# An antibody Fv against a NUDIX domain-containing protein

The target is a NUDIX domain-containing protein, and the binder is a 226-residue antibody Fv.

Target sequence: MYKNYRKGIFCVVYYRKEFLLLHRKLHWKGWEFPKGGIKRGESKEKAALREVKEETGLDVLKLRKFPVKGRFTYDKRTQASRKARGATYVLFSALVEKNKVRLCRKEHDGFRWCSAEEALGLLTWPNQRHCLEIVAKSLGIRK

Starting design: VH: EVKLVESGPELKKPGETVKISCKASGFTSKIYHMNWVKQAPGKGLKWMGWIFTVDGQTTYADDFKGRFAFSLETSASTAYLQINNLKNEDTATYFCARLAQGLWDRDYWGQGTTLTVSS VL: DIVMTQAPATLSVTPGDRVSLSCRASQSIGSFLYWYQQKSHESPRLLLKYASTLDSGIPSRFSGSGSGSDFTLTINSVEPEDVGMYYCQNAYNPQLTFGGGTKLEIK

All structures and changes in binding here are computed, not measured. Numbering is sequential along each chain. H: and L: mark the binder's heavy and light chains, and unprefixed residues are the target's.

At the start, CDR-H1 lies along the helix carrying E117, E118, G121 and L122, and H:F52 also meets L122. CDR-H3 reaches R129 and E133, with H:W104 nestled among A116, E133, A136 and K143. The light chain covers W125, P126, N127 and H130 and hydrogen-bonds to the T73 backbone. Each trial is built on, and compared with, the best design so far, called the template.

## CDR-H2 near L122 and W31

Trial 1 assesses the H:F52L variant, whose predicted binding is stronger than that of the starting design. Leucine rests against L122 as phenylalanine did. Nearby, H:V54 now reaches L122, and H:H33 touches it while hydrogen-bonding to the G121 backbone, although H:D105 loses L120. The smaller hydrophobic side chain may let its neighbours settle closer. This becomes the template.

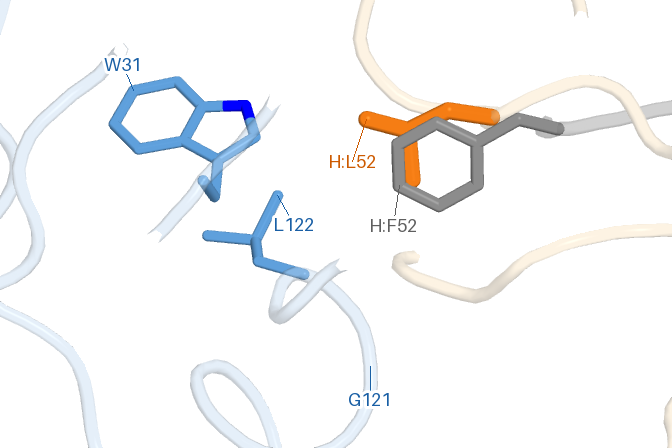
H:F52L beside W31, G121 and L122, with the old side chain gray, the new one orange and target residues blue. In every panel, a dashed line is a polar contact in that particular model; some don't hold up in repeat predictions, and the text doesn't count them.

In trial 2, H:D55S leaves the modelled hold on the target looser. Aspartate only grazes H23 and W31, and serine makes no lasting contact. H:H33 gains a hydrogen bond to R129, but H:V54 leaves L122, H:Q101 leaves R129 and L:Y92 loses a hydrogen bond to T73. Aspartate may matter mainly for the loop's shape, and it stays.

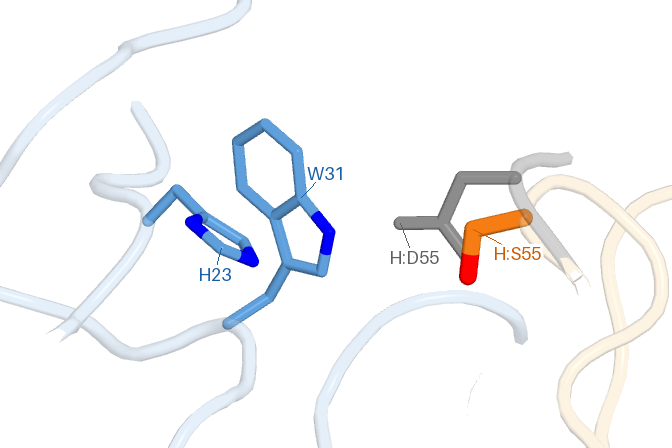
H:D55S with target residues H23 and W31.

## The CDR3 loops

When L:A91V is modelled in trial 3, the complex is stabilized. Both residues merely brush P126, and the only other difference is that H:Q101 loses R129, so the contacts do not explain the gain. Valine might brace CDR-L3 from within. It joins H:L52 in the template.

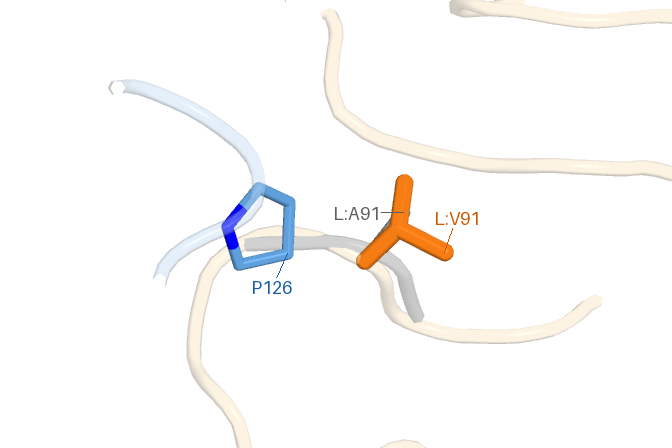
L:A91V with target residue P126.

If you make H:D105L, as in trial 4, predicted binding stays about where it was. Aspartate lies against K143, whereas leucine turns to L120. H:Q101 gains contact and a hydrogen bond with R129, and H:W50 loses T124. Trading a charged neighbour for a hydrophobic one seems to be an even exchange, and the change is not kept.

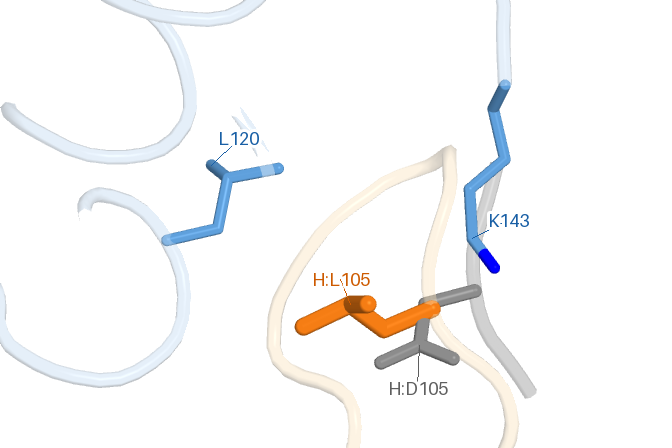
H:D105L with target residues L120 and K143.

## CDR-H2 near L122 and T124

Trial 5 concerns H:L52D, and its predicted binding is far weaker than the template's. Aspartate gives up L122 for a hydrogen bond to W31. CDR-H1 rearranges too: H:Y32 moves onto E118, G121 and L122, while H:T28 and H:S29 lose E117 and H:I31 loses E118. A charge beside a hydrophobic patch is costly to shield from water, and the new bond probably cannot repay that. Leucine stays.

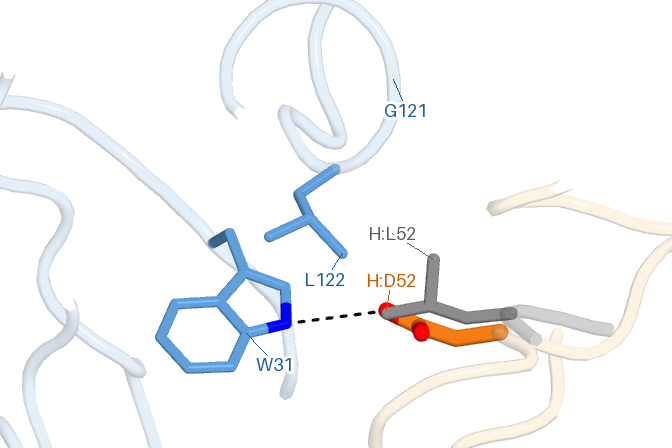
H:L52D with target residues W31, G121 and L122.

In trial 6, H:W50H loosens the predicted grip. Tryptophan leans on T124, while the smaller histidine finds no steady partner. L:Y50 also loses H130, and L:Y92 a hydrogen bond to T73. These light-chain losses suggest that the large ring helps position the two domains, and the template retains it.

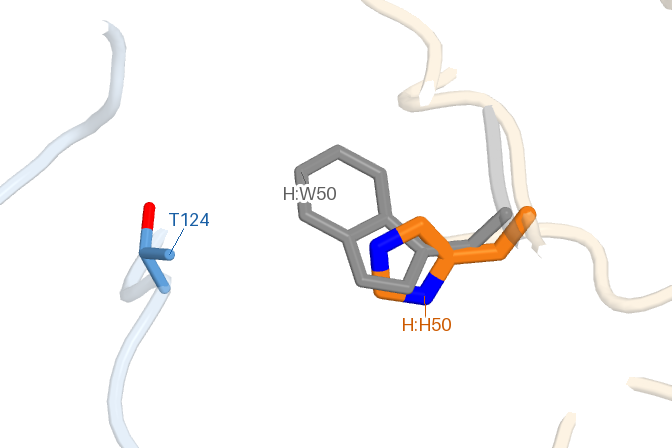
H:W50H with target residue T124.

## Around the H130 and L122 helices

With L:F32I modelled in trial 7, the complex is destabilized. Phenylalanine spans N127 and H130, but isoleucine reaches only N127, and L:Y92 again loses a hydrogen bond to T73. A flat aromatic ring likely covers this helix face better than a short, branched chain. The change is dropped.

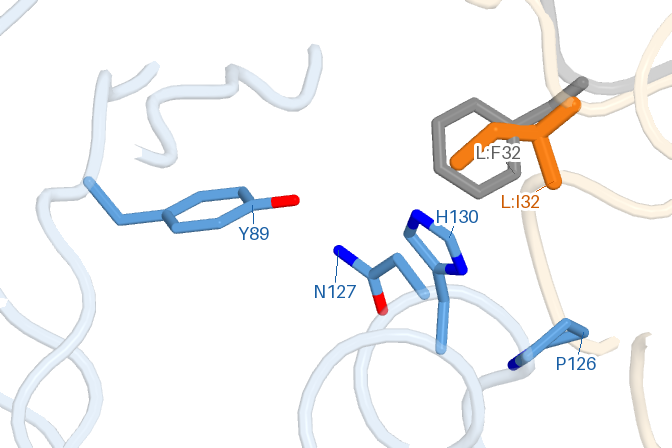
L:F32I with target residues Y89, P126, N127 and H130.

Make H:G102E, as trial 8 does, and predicted binding falls steeply. Glycine hardly meets E133, whereas glutamate presses against both E133 and L120, and H:Q101 picks up R129. The added contact puts an acid between another acid and a hydrophobic residue, which is probably unfavourable. CDR-H3 may also need glycine's backbone freedom. Glycine stays.

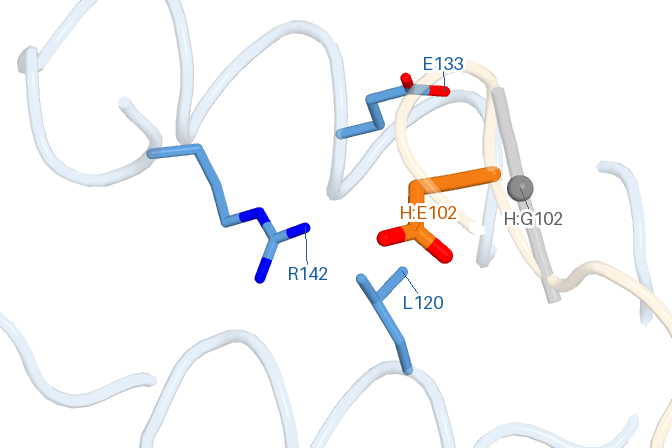
H:G102E with target residues L120, E133 and R142.

Trial 9 examines H:L52F, which restores the original residue, now alongside L:V91, and is predicted to bind far more weakly than the template. Phenylalanine still meets L122, and H:Q101 gains R129. However, H:H33 loses its bond to the G121 backbone, H:W50 loses T124 and H:Q57 loses K29. With trials 1 and 5, this suggests a site for a hydrophobic side chain of moderate size. Leucine is retained.

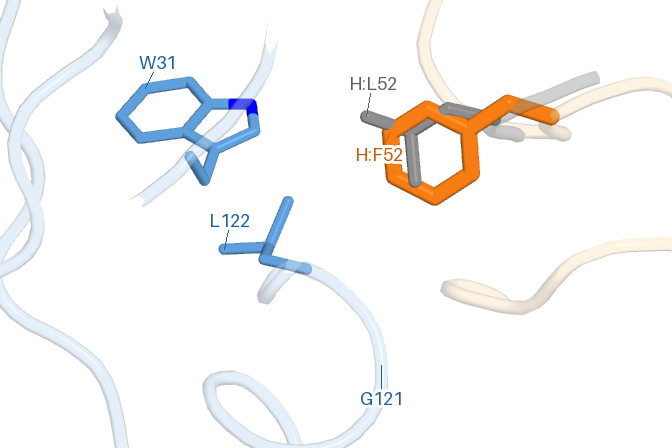
H:L52F with target residues W31, G121 and L122.

## CDR-H1 and the surrounding loops

In trial 10, H:H33R, H:Q101N and L:Y92N together leave the computed hold much as it was. Arginine extends histidine's hydrogen bonding from the G121 backbone to those of L122 and L123, but brings a positive charge near R129. H:N101 keeps contact with L120. L:N92 only skims P126, giving up tyrosine's contacts with R71 and F72 and its bonds to T73. L:F32 gains P126, while H:W50 and L:P94 lose T124. Gains and losses may cancel, though the individual effects cannot be separated. None is carried forward.

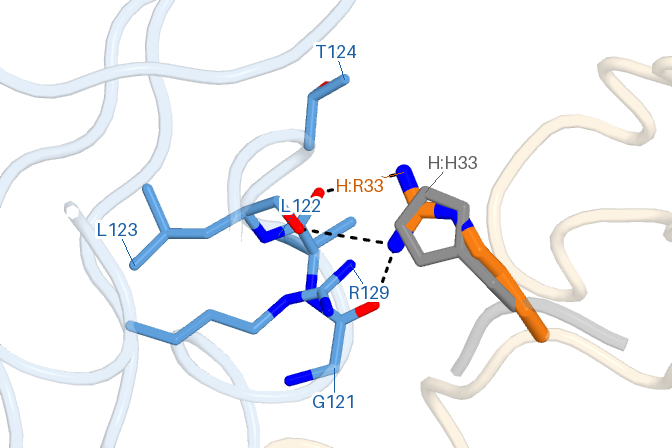
H:H33R with target residues G121, L122, L123, T124 and R129.

When H:S29R, H:I31Q and H:D105Y are modelled together in trial 11, the complex is less stable. H:R29 still touches E117, and H:Q31 keeps E118, G121 and L122. H:Y105 leaves K143 for L120 and E117, hydrogen-bonding to the latter. H:T28 loses its own bond to E117, and H:Q101 gains R129. Polar glutamine may suit L122 less well than isoleucine, but no single change can be blamed. All are set aside.

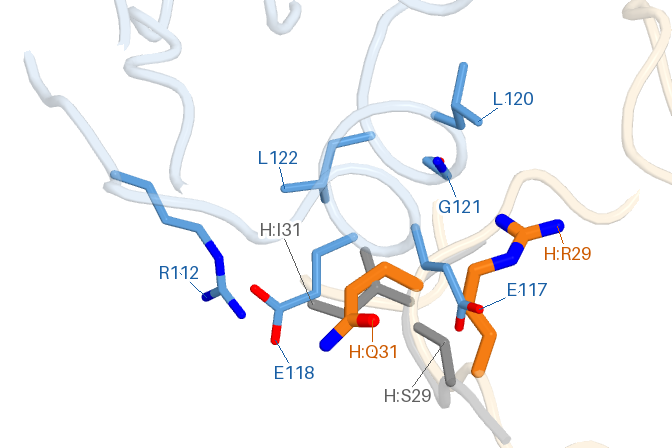
H:I31Q and H:S29R with target residues R112, E117, E118, L120, G121 and L122.

If you make H:T28W, in trial 12, expected binding goes down. Threonine hydrogen-bonds to E117, whereas tryptophan only lies against it, and nothing else shifts. A bulky ring seems a poorer neighbour for this carboxylate than a small hydroxyl group. Threonine stays.

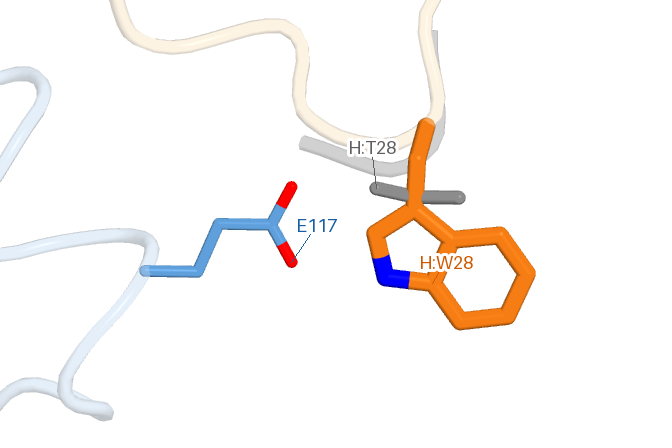
H:T28W with target residue E117.

Trial 13 takes H:H33K alone, and its predicted binding is weaker than the template's. Lysine keeps the G121 backbone bond and adds one to L123, but places its charge near R129. H:Q101 gains hydrogen bonds to R129, while H:W50 loses T124, H:W104 loses R142 and L:Y50 loses H130. Repulsion may outweigh the added bonds. Arginine faces the same repulsion in trial 10, where its wider bonding or the accompanying changes could compensate. Histidine stays.

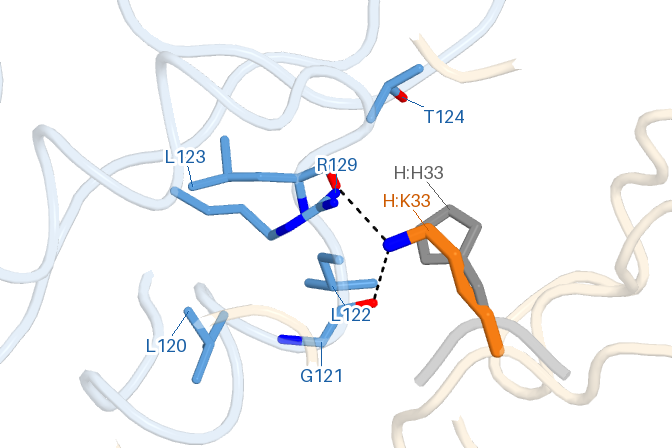
H:H33K with target residues L120, G121, L122, L123, T124 and R129.

In trial 14, H:S29N, H:Y32F and L:L96S together tighten the predicted hold. Asparagine keeps serine's contact with E117 and adds a hydrogen bond to its backbone. H:F32, like tyrosine, scarcely reaches G121, and L:S96 loses leucine's faint touch on P126. H:Q101 gains R129 and a bond to the L120 backbone, and L:F32 gains P126. H:T28 loses its E117 bond, H:W50 loses T124 and L:Y50 loses H130, so none of those contacts appears indispensable. The new backbone bonds may help, but credit belongs to the set, which enters the template whole.

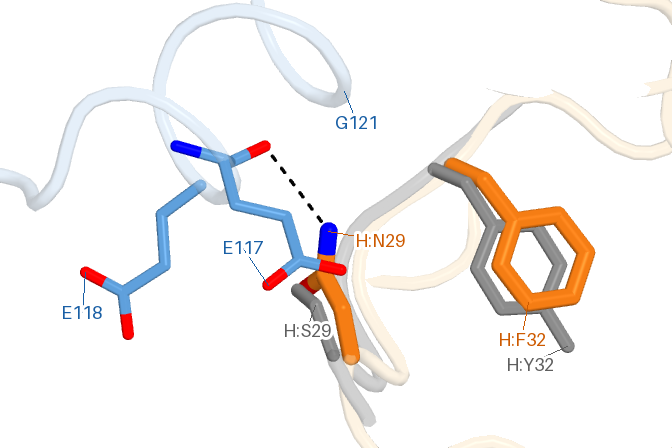
H:S29N and H:Y32F with target residues E117, E118 and G121.

When H:Q57H is modelled in trial 15, stability is essentially unaffected. Glutamine lies along K29 and hydrogen-bonds to its backbone, while histidine only grazes it. H:Q101 swaps its L120 backbone bond for simple contact and loses R129. The K29 contact appears to contribute little, and the template is unchanged.

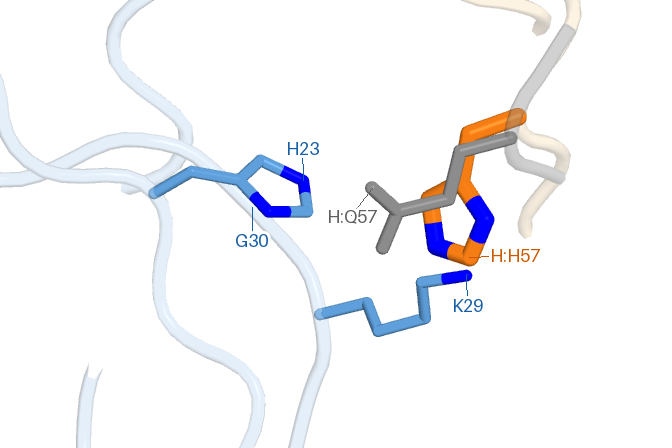
H:Q57H with target residues H23, K29 and G30.

## The whole interface

The best design is the template from trial 14, carrying H:S29N, H:Y32F, H:F52L, L:A91V and L:L96S. It is predicted to bind far better than the starting design, and its interface is modelled with confidence.

Final design: VH: EVKLVESGPELKKPGETVKISCKASGFTNKIFHMNWVKQAPGKGLKWMGWILTVDGQTTYADDFKGRFAFSLETSASTAYLQINNLKNEDTATYFCARLAQGLWDRDYWGQGTTLTVSS VL: DIVMTQAPATLSVTPGDRVSLSCRASQSIGSFLYWYQQKSHESPRLLLKYASTLDSGIPSRFSGSGSGSDFTLTINSVEPEDVGMYYCQNVYNPQSTFGGGTKLEIK

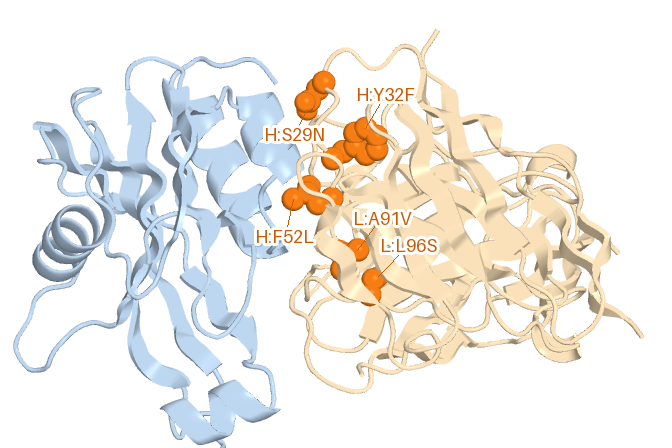
The final complex, with the target pale blue, the binder pale orange and side chains that differ from the start shown as orange spheres.

## What this target wants

The predictions favor hydrophobic side chains of moderate size around L122, supplied by H:I31, H:L52 and H:V54. The clearest preference is at H:52, where leucine does better than both phenylalanine and aspartate. Polar groups reach the target backbone around this patch: H:N29 to E117, H:H33 to G121, and H:Q101 to L120 and G121.

CDR-H3 holds E133 through the backbones of H:L103 and H:W104, with the tryptophan also against A116, A136, R142 and K143. L:P94 covers T124 and W125. These persist in the final model but are never varied. The predictions favor an aromatic ring at L:32 across P126, N127 and H130, along with tryptophan at H:50, aspartate at H:55, valine at L:91 and glycine at H:102. H:57 and H:105 tolerate the single changes tried.

The models argue against an acid beside L122 or E133, lysine at H:33 near R129, and a bulky ring at H:28. Extra contact alone is a poor guide, since it seems to help only where size and charge suit the surface.